# Side-chain changes in a nanobody designed against glutaredoxin

The target was glutaredoxin from Methanomicrobia.

Target sequence: MHLKYVVYTTADCPRCEQVKRVLAGWGAEFDTVDMATAEALTELRVNGVFTLSAPVLMAGEEFYTVEELFDGDAIRDLEAMGLRG

Starting nanobody, numbered sequentially: EVQLVESGGGLVQPGGSLRLSCAASGFTFSDNLMYWVRQAPGKGLEWVATIFPDGNKKYYVDSVKGRFTISRDNAKKSLYLQMNSLRAEDTAVYYCARDVLYSGFYPEPSDFAAYRGQGTLVTVSS

The two are predicted to dock like this:
Amino acid sequence: MHLKYVVYTTADCPRCEQVKRVLAGWGAEFDTVDMATAEALTELRVNGVFTLSAPVLMAGEEFYTVEELFDGDAIRDLEAMGLRG
Amino acid sequence: EVQLVESGGGLVQPGGSLRLSCAASGFTFSDNLMYWVRQAPGKGLEWVATIFPDGNKKYYVDSVKGRFTISRDNAKKSLYLQMNSLRAEDTAVYYCARDVLYSGFYPEPSDFAAYRGQGTLVTVSS
Repeated sequence: MHLKYVVYTTADCPRCEQVKRVLAGWGAEFDTVDMATAEALTELRVNGVFTLSAPVLMAGEEFYTVEELFDGDAIRDLEAMGLRG
Repeated sequence: EVQLVESGGGLVQPGGSLRLSCAASGFTFSDNLMYWVRQAPGKGLEWVATIFPDGNKKYYVDSVKGRFTISRDNAKKSLYLQMNSLRAEDTAVYYCARDVLYSGFYPEPSDFAAYRGQGTLVTVSS
């Protein structure tokens, strides 16, 4: 059983690439979604996610924002946060 | 300077109606996805309704479907929320908000407060 992952991204996004790199290192499959589309933004707002910064990571049914995923420019230990599965 | 100014809130009895307005300036209104979000006393933000830039797609939280109608007038740079059959649980501060859809990807700011107005209070009470 794998958690479902979706990475909401924008163009030219180093933080998005860091998140993707972590997921790829886990061997996880993930979808990417262009956050700068009306459909993606609506989906985020429907789920109570009001940030305008990419990335946003959906892991299972939960969403994680830049502030939750990063300490400044440094990605946090996502496995220690329980996001690997 | 980007500005969103909400109006039309007030005190109304259950079953009543109100129409909220939002006047926009300082950005290309017709290129933006617009939405209403509300915050009940002591609660977090709840998305209420979204309208796409051309007005052809509209979405609503289930609790307001059939009672609320979102609309926009791109020529007047205005967003509206018609609220009918109001209930006590609709009591909240209502915010008009925008999302940027394209090339203007976003550097900053990322804070929702930069993309909403100051709000208008709707109180539904006997």

None of these binders was made or assayed; all structures and binding effects are predictions.

## 1. L33Q

The CDR1 change L33Q was predicted to weaken binding, so the starting design remained the reference. Leu33 had rested against target Ala38. Gln33 kept that contact and added hydrogen bonds to the target's Ala38 backbone and Thr42. These bonds may not have repaid the cost of removing a polar amide from water.

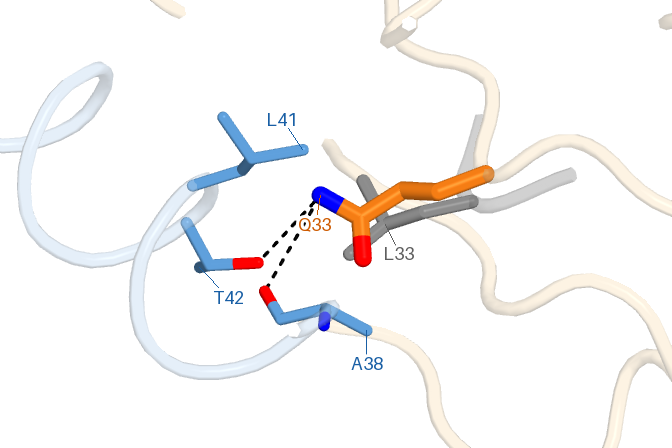
L33Q, with the old side chain in gray, the new one in orange and target Ala38, Leu41 and Thr42 in blue. Dashes in these pictures mark polar contacts in a single prediction; some don't hold up in repeat predictions, and the text doesn't count them.

## 2. S103E

With S103E in CDR3, predicted binding was essentially unchanged, and the change was not kept. Neither serine nor the longer, negatively charged glutamate held a lasting contact with the target, which probably explained the tolerance in this background.

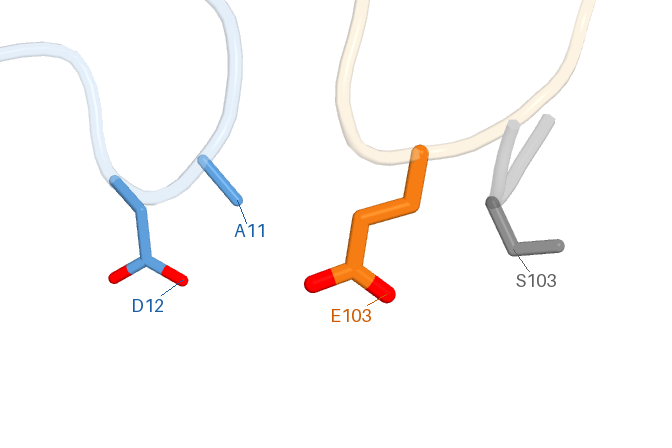
S103E beside target Ala11 and Asp12.

## 3. D99L

The modelled interaction became much weaker with D99L in CDR3, which was discarded. Asp99 had formed a salt bridge with target Arg45 and lain against target Leu41. Leucine is similar in shape but cannot balance the arginine's positive charge, a likely cause of the decline. No reliable binding arrangement emerged for this variant, so its contacts could not be assigned.

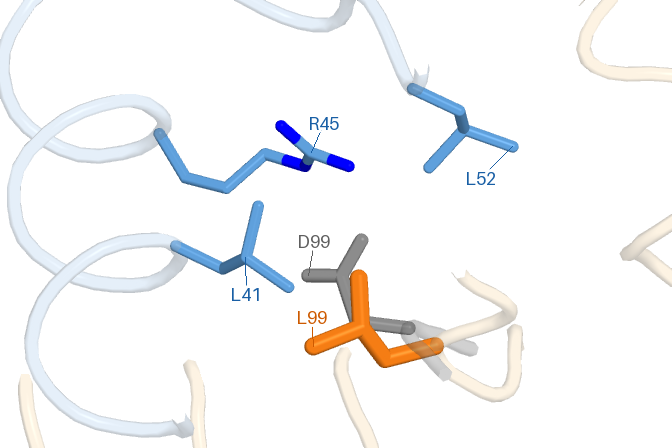
D99L with target Leu41, Arg45 and Leu52.

## 4. F112V

F112V, in CDR3, was predicted to strengthen binding and gave a new reference. Phe112 had contacted target Phe50, whereas the smaller Val112 met target Leu52. The binder's framework Trp47 now reached target Phe50, and its Tyr59 met target Thr42. Removing the bulky ring may have let the framework settle around this hydrophobic target loop.

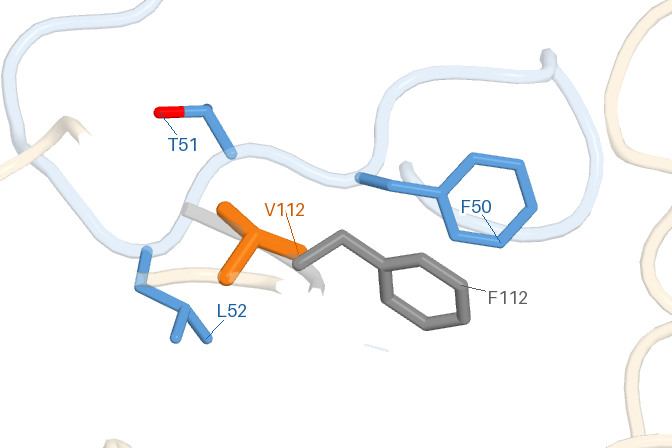
F112V near target Phe50, Thr51 and Leu52.

## 5. F52Y and Y102D

Predicted binding was stronger with F52Y in CDR2 and Y102D in CDR3, and both were carried forward. Tyr52 sat against target Ala38, as phenylalanine had. Tyr102 had covered target Thr37 and Ala38, but Asp102 only grazed target Ala36.

Binder Leu101 moved from target Met35 onto Thr37 and Ala38, and binder Tyr35 gained a hydrogen bond to target Arg45, while binder Tyr59 and Val100 lost contacts. Leucine may have suited the surface vacated by the tyrosine, although neither change could be credited alone.

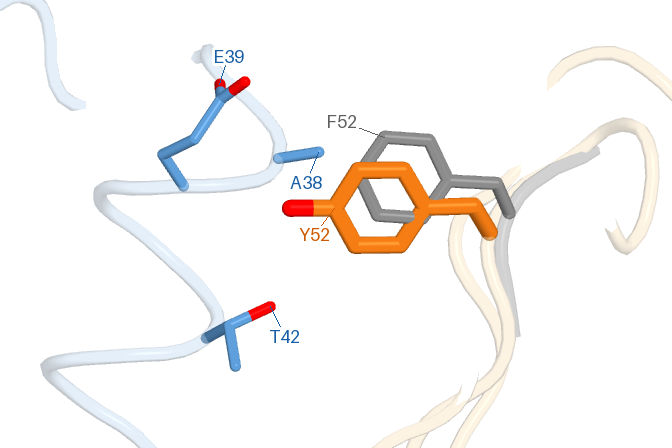
F52Y with target Ala38, Glu39 and Thr42.

## 6. P107S

The CDR3 variant P107S was far inferior by the score and was set aside. Pro107 had lain against target Leu52, whereas Ser107 merely brushed target Arg15. The binder shifted, its Leu101 leaving target Thr37 and Ala38 and its Ser103 losing a backbone hydrogen bond to target Ala11. Proline offers both a nonpolar ring and a restricted backbone, and either may have helped hold the loop in place.

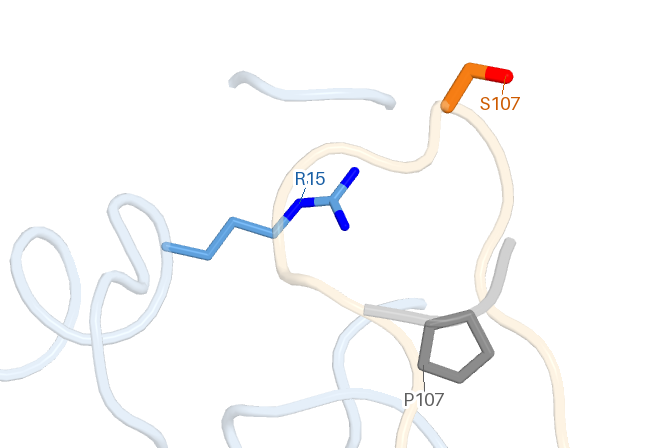
P107S and target Arg15, with the old binder superimposed on the new pose.

## 7. S110G

S110G in CDR3 left the modelled interaction about the same, and the reference stood. In the starting design, Ser110 had hydrogen-bonded to target Leu52 and Ser53, but it had no persistent contact in the reference, nor did Gly110 in the variant. A new backbone-mediated hydrogen bond between binder Glu108 and target Ser53 brought no evident net benefit.

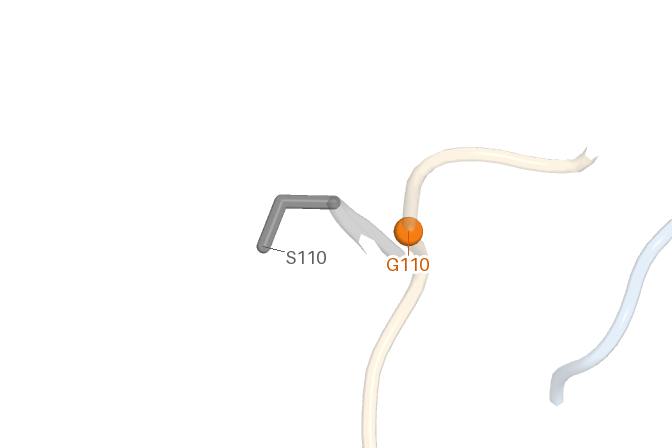
S110G, with no target residue near enough to be drawn.

## 8. Y59N and Y106Q

Together, Y59N in CDR2 and Y106Q in CDR3 were predicted to weaken binding greatly, and neither was retained. Asn59 met target Thr42 more fully than Tyr59 had. Tyr106 had lain against target Ala11 and Asp12 and hydrogen-bonded to their backbone; Gln106 instead made a backbone-mediated hydrogen bond with target Arg15.

The binder moved, and its Tyr35 and Val37 came away from target Phe50. Loss of an aromatic anchor at position 106 was a plausible cause, but the changes were not examined separately.

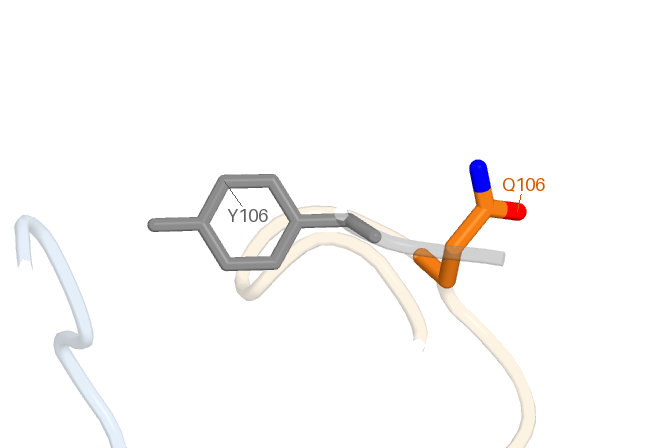
Y106Q, with the old binder overlaid on the new pose and no target residue within drawing range.

## 9. S103E

Applied to the current reference, S103E made predicted binding much weaker and was rejected. Unlike in the starting design, Ser103 now hydrogen-bonded to target Asp34 and to the backbone of target Ala11. Glu103 held no stable contact, the pose shifted, and binder Pro107 left target Leu52. Once the serine was engaged, a longer acidic side chain apparently could not stand in for it next to an aspartate.

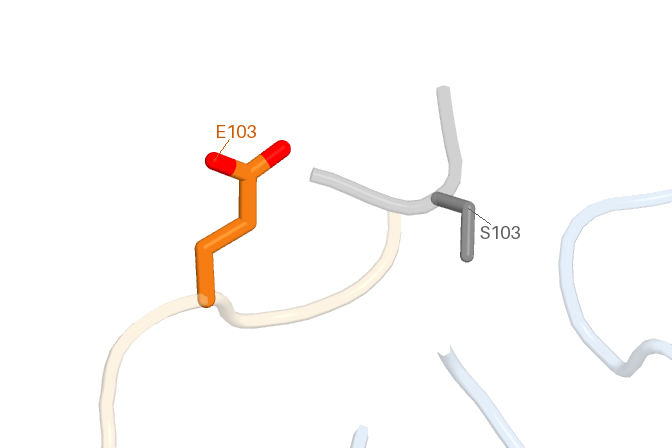
S103E, with the old binder placed on the new pose and no target residue close enough to show.

## 10. Y52F and V112T

Combining the CDR2 reversion Y52F with V112T in CDR3 made no appreciable difference to predicted binding, and the reference was kept. Phe52 retained the contact with target Ala38 and also reached Glu39. Thr112 lost valine's marginal contact with target Leu52, and binder Ser103 lost its bond to target Asp34. Unless the changes offset each other, the Tyr52 hydroxyl seemed to contribute little.

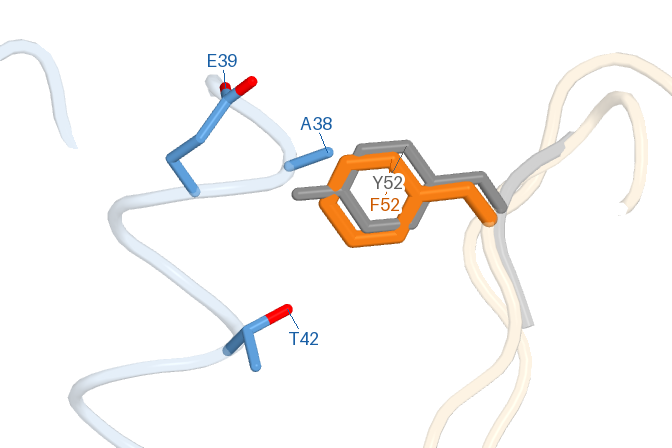
Y52F beside target Ala38, Glu39 and Thr42.

## 11. F105I

The modelled interaction became far weaker with F105I in CDR3, so phenylalanine stayed. Neither residue touched the target consistently, and direct contacts therefore did not explain the result. However, binder Ser103 lost its hydrogen bonds to target Ala11 and Asp34, suggesting that Phe105 supported a loop shape that the β-branched isoleucine did not.

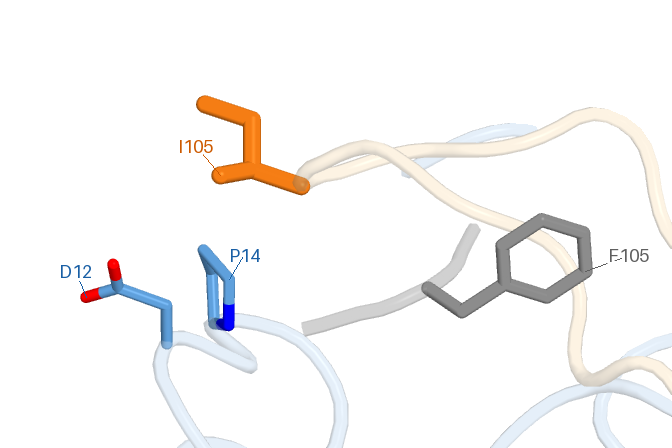
F105I near target Asp12 and Pro14, with the old binder superimposed on the new pose.

## 12. Y52F and D99E

A variant carrying Y52F in CDR2 and D99E in CDR3 was markedly inferior by the score and was dropped. Phe52 still met target Ala38, and Glu99 preserved both the contact with target Leu41 and the salt bridge to target Arg45. Further along CDR3, Pro107 left target Leu52, while binder Ser110 and Val112 gained backbone hydrogen bonds to the target's Phe50–Leu52 segment.

Because Y52F had been tolerated in variant 10, D99E was the likelier cause. Its extra methylene may have forced the loop to rearrange around the salt bridge.

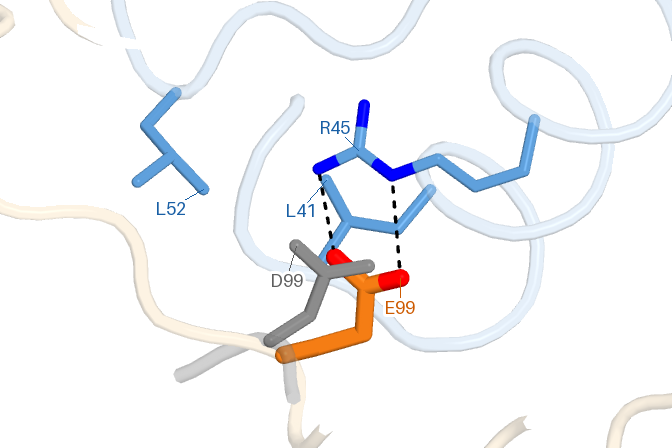
D99E with target Leu41, Arg45 and Leu52.

## 13. E108D

Predicted binding was stronger with E108D in CDR3, and this variant became the reference. Glu108 had made no sustained contact, and Asp108 only skimmed target Leu52, too little to account for the gain. The shorter side chain, with the same charge, may have favored the bound shape of the loop.

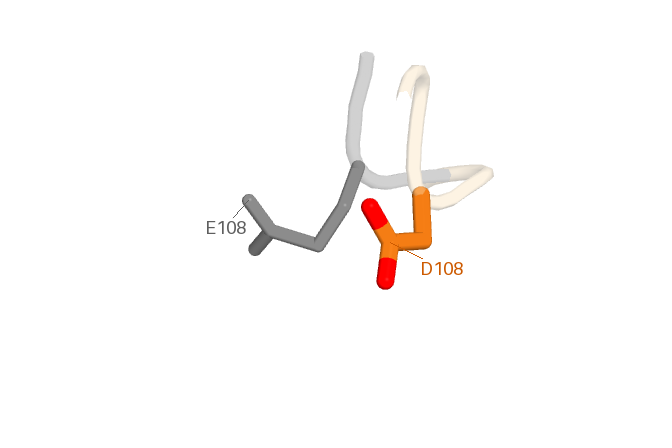
E108D, with no target residue near enough to be shown.

## 14. N32D and P109D

N32D in CDR1 and P109D in CDR3 were jointly predicted to weaken binding sharply and were not adopted. Position 32 had no regular target contact with either side chain. Pro109 had lightly touched target Leu52 and Ser53, whereas Asp109 formed a backbone-mediated hydrogen bond with Ser53.

Although binder Asp102 also gained a backbone bond to target Ala36, the binder's Tyr35, Ser103 and Pro107 lost contacts with target Phe50, Ala11 and Leu52, respectively. Removing the proline may have loosened CDR3, though an effect of N32D could not be excluded.

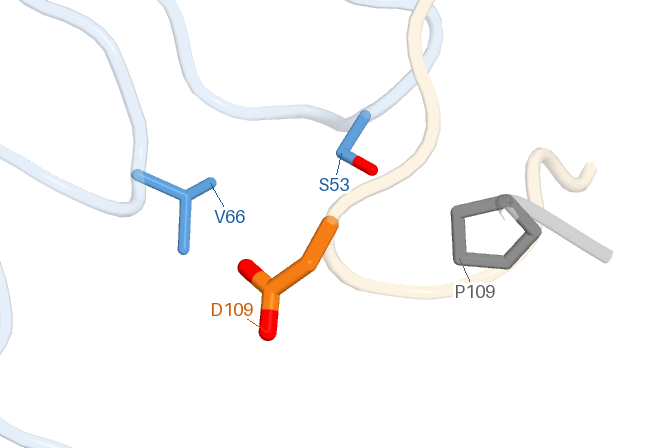
P109D with target Ser53 and Val66, the old binder overlaid on the new pose.

## 15. L101T and D108A

The CDR3 pair L101T and D108A weakened the modelled interaction, leaving the reference in place. Leu101 had spanned target Thr37 and Ala38, but the smaller, more polar threonine reached only Ala38. Ala108 lost aspartate's faint contact with target Leu52. Binder Tyr106 gained packing against target Met35, Leu41 and Leu52, while binder Ser103 lost its backbone bond to target Ala11. Either change could have contributed to the decline.

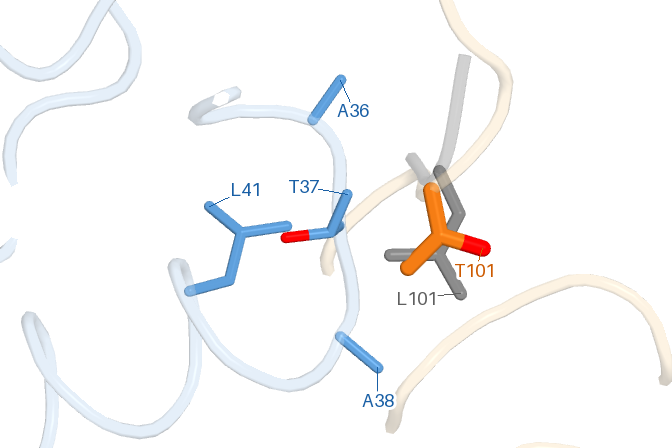
L101T among target Ala36, Thr37, Ala38 and Leu41.

## 16. S103E

In the Asp108 background, S103E was inferior by the score and was not carried forward. Ser103 had shared a backbone hydrogen bond with target Ala11. Glu103 simply leaned on that residue and brought its carboxylate close to target Asp34. The missing bond and repulsion between like charges probably both counted against it.

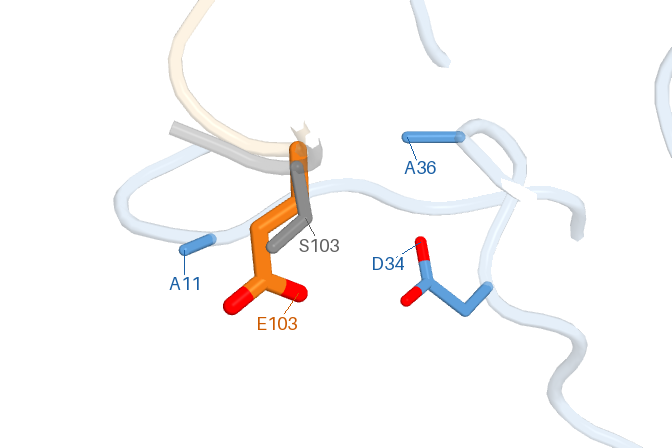
S103E with target Ala11, Asp34 and Ala36.

## 17. L101W

L101W in CDR3 gave much weaker predicted binding, and leucine was retained. Tryptophan kept the contacts with target Thr37 and Ala38 and extended to Ala36 and Leu41, but binder Ser103 lost its backbone bond to target Ala11. The large indole may have won its extra surface by displacing the neighboring stretch of the loop.

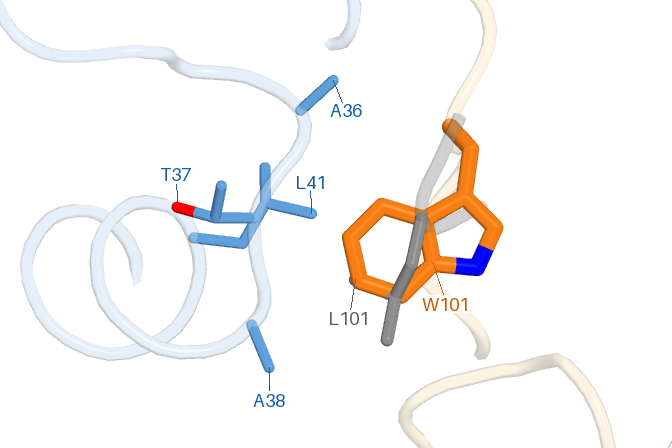
L101W among target Ala36, Thr37, Ala38 and Leu41.

## Final design and preferences of the target

The best design was variant 13, which carried F52Y, Y102D, E108D and F112V. Its predicted binding was far stronger than that of the starting nanobody, and its interface was modelled with confidence.

Final sequence: EVQLVESGGGLVQPGGSLRLSCAASGFTFSDNLMYWVRQAPGKGLEWVATIYPDGNKKYYVDSVKGRFTISRDNAKKSLYLQMNSLRAEDTAVYYCARDVLDSGFYPDPSDVAAYRGQGTLVTVSS

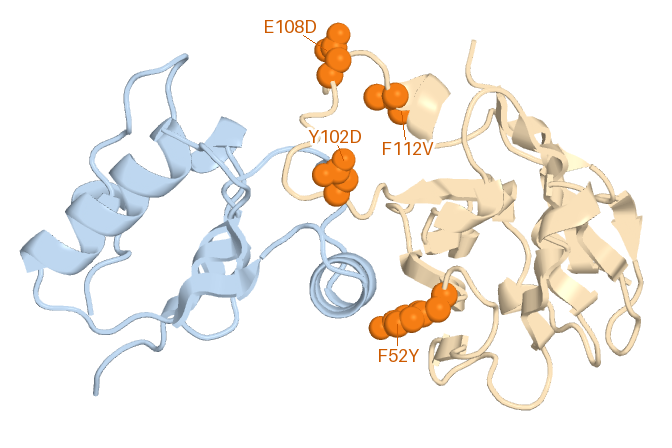
The whole final complex, with the target in pale blue, the binder in pale orange and the side chains that differ from the start as orange spheres.

The predictions favored a binder that surrounded the target's Phe50 and Leu52 with nonpolar and aromatic side chains. Binder Tyr35, Val37, Leu45 and Trp47 gathered around Phe50, while Pro107 and Tyr115 covered Leu52. At binder position 112, valine was preferred to phenylalanine.

Along the target helix, the predictions favored the short acid Asp99 opposite target Arg45, accompanied by a hydrogen bond from binder Tyr35. Target Ala38 was best served by binder Leu33, an aromatic ring at position 52 and the medium-sized, hydrophobic Leu101. At target Ala11 and Asp12, the preferred partners were the binder's small Ser103 and aromatic Tyr106, both hydrogen-bonded to the target backbone.

The predictions also favored binder Phe105 and Asp108 despite their having little or no direct contact, perhaps because they shaped CDR3. They disfavored glutamine at binder position 33, loss of the charge at 99 and probably a longer acid there, tryptophan at 101, glutamate in place of an engaged Ser103, and serine in place of Pro107. Above all, they argued against adding a hydrogen bond or a larger contact surface at the expense of the way CDR3 already sat on the target.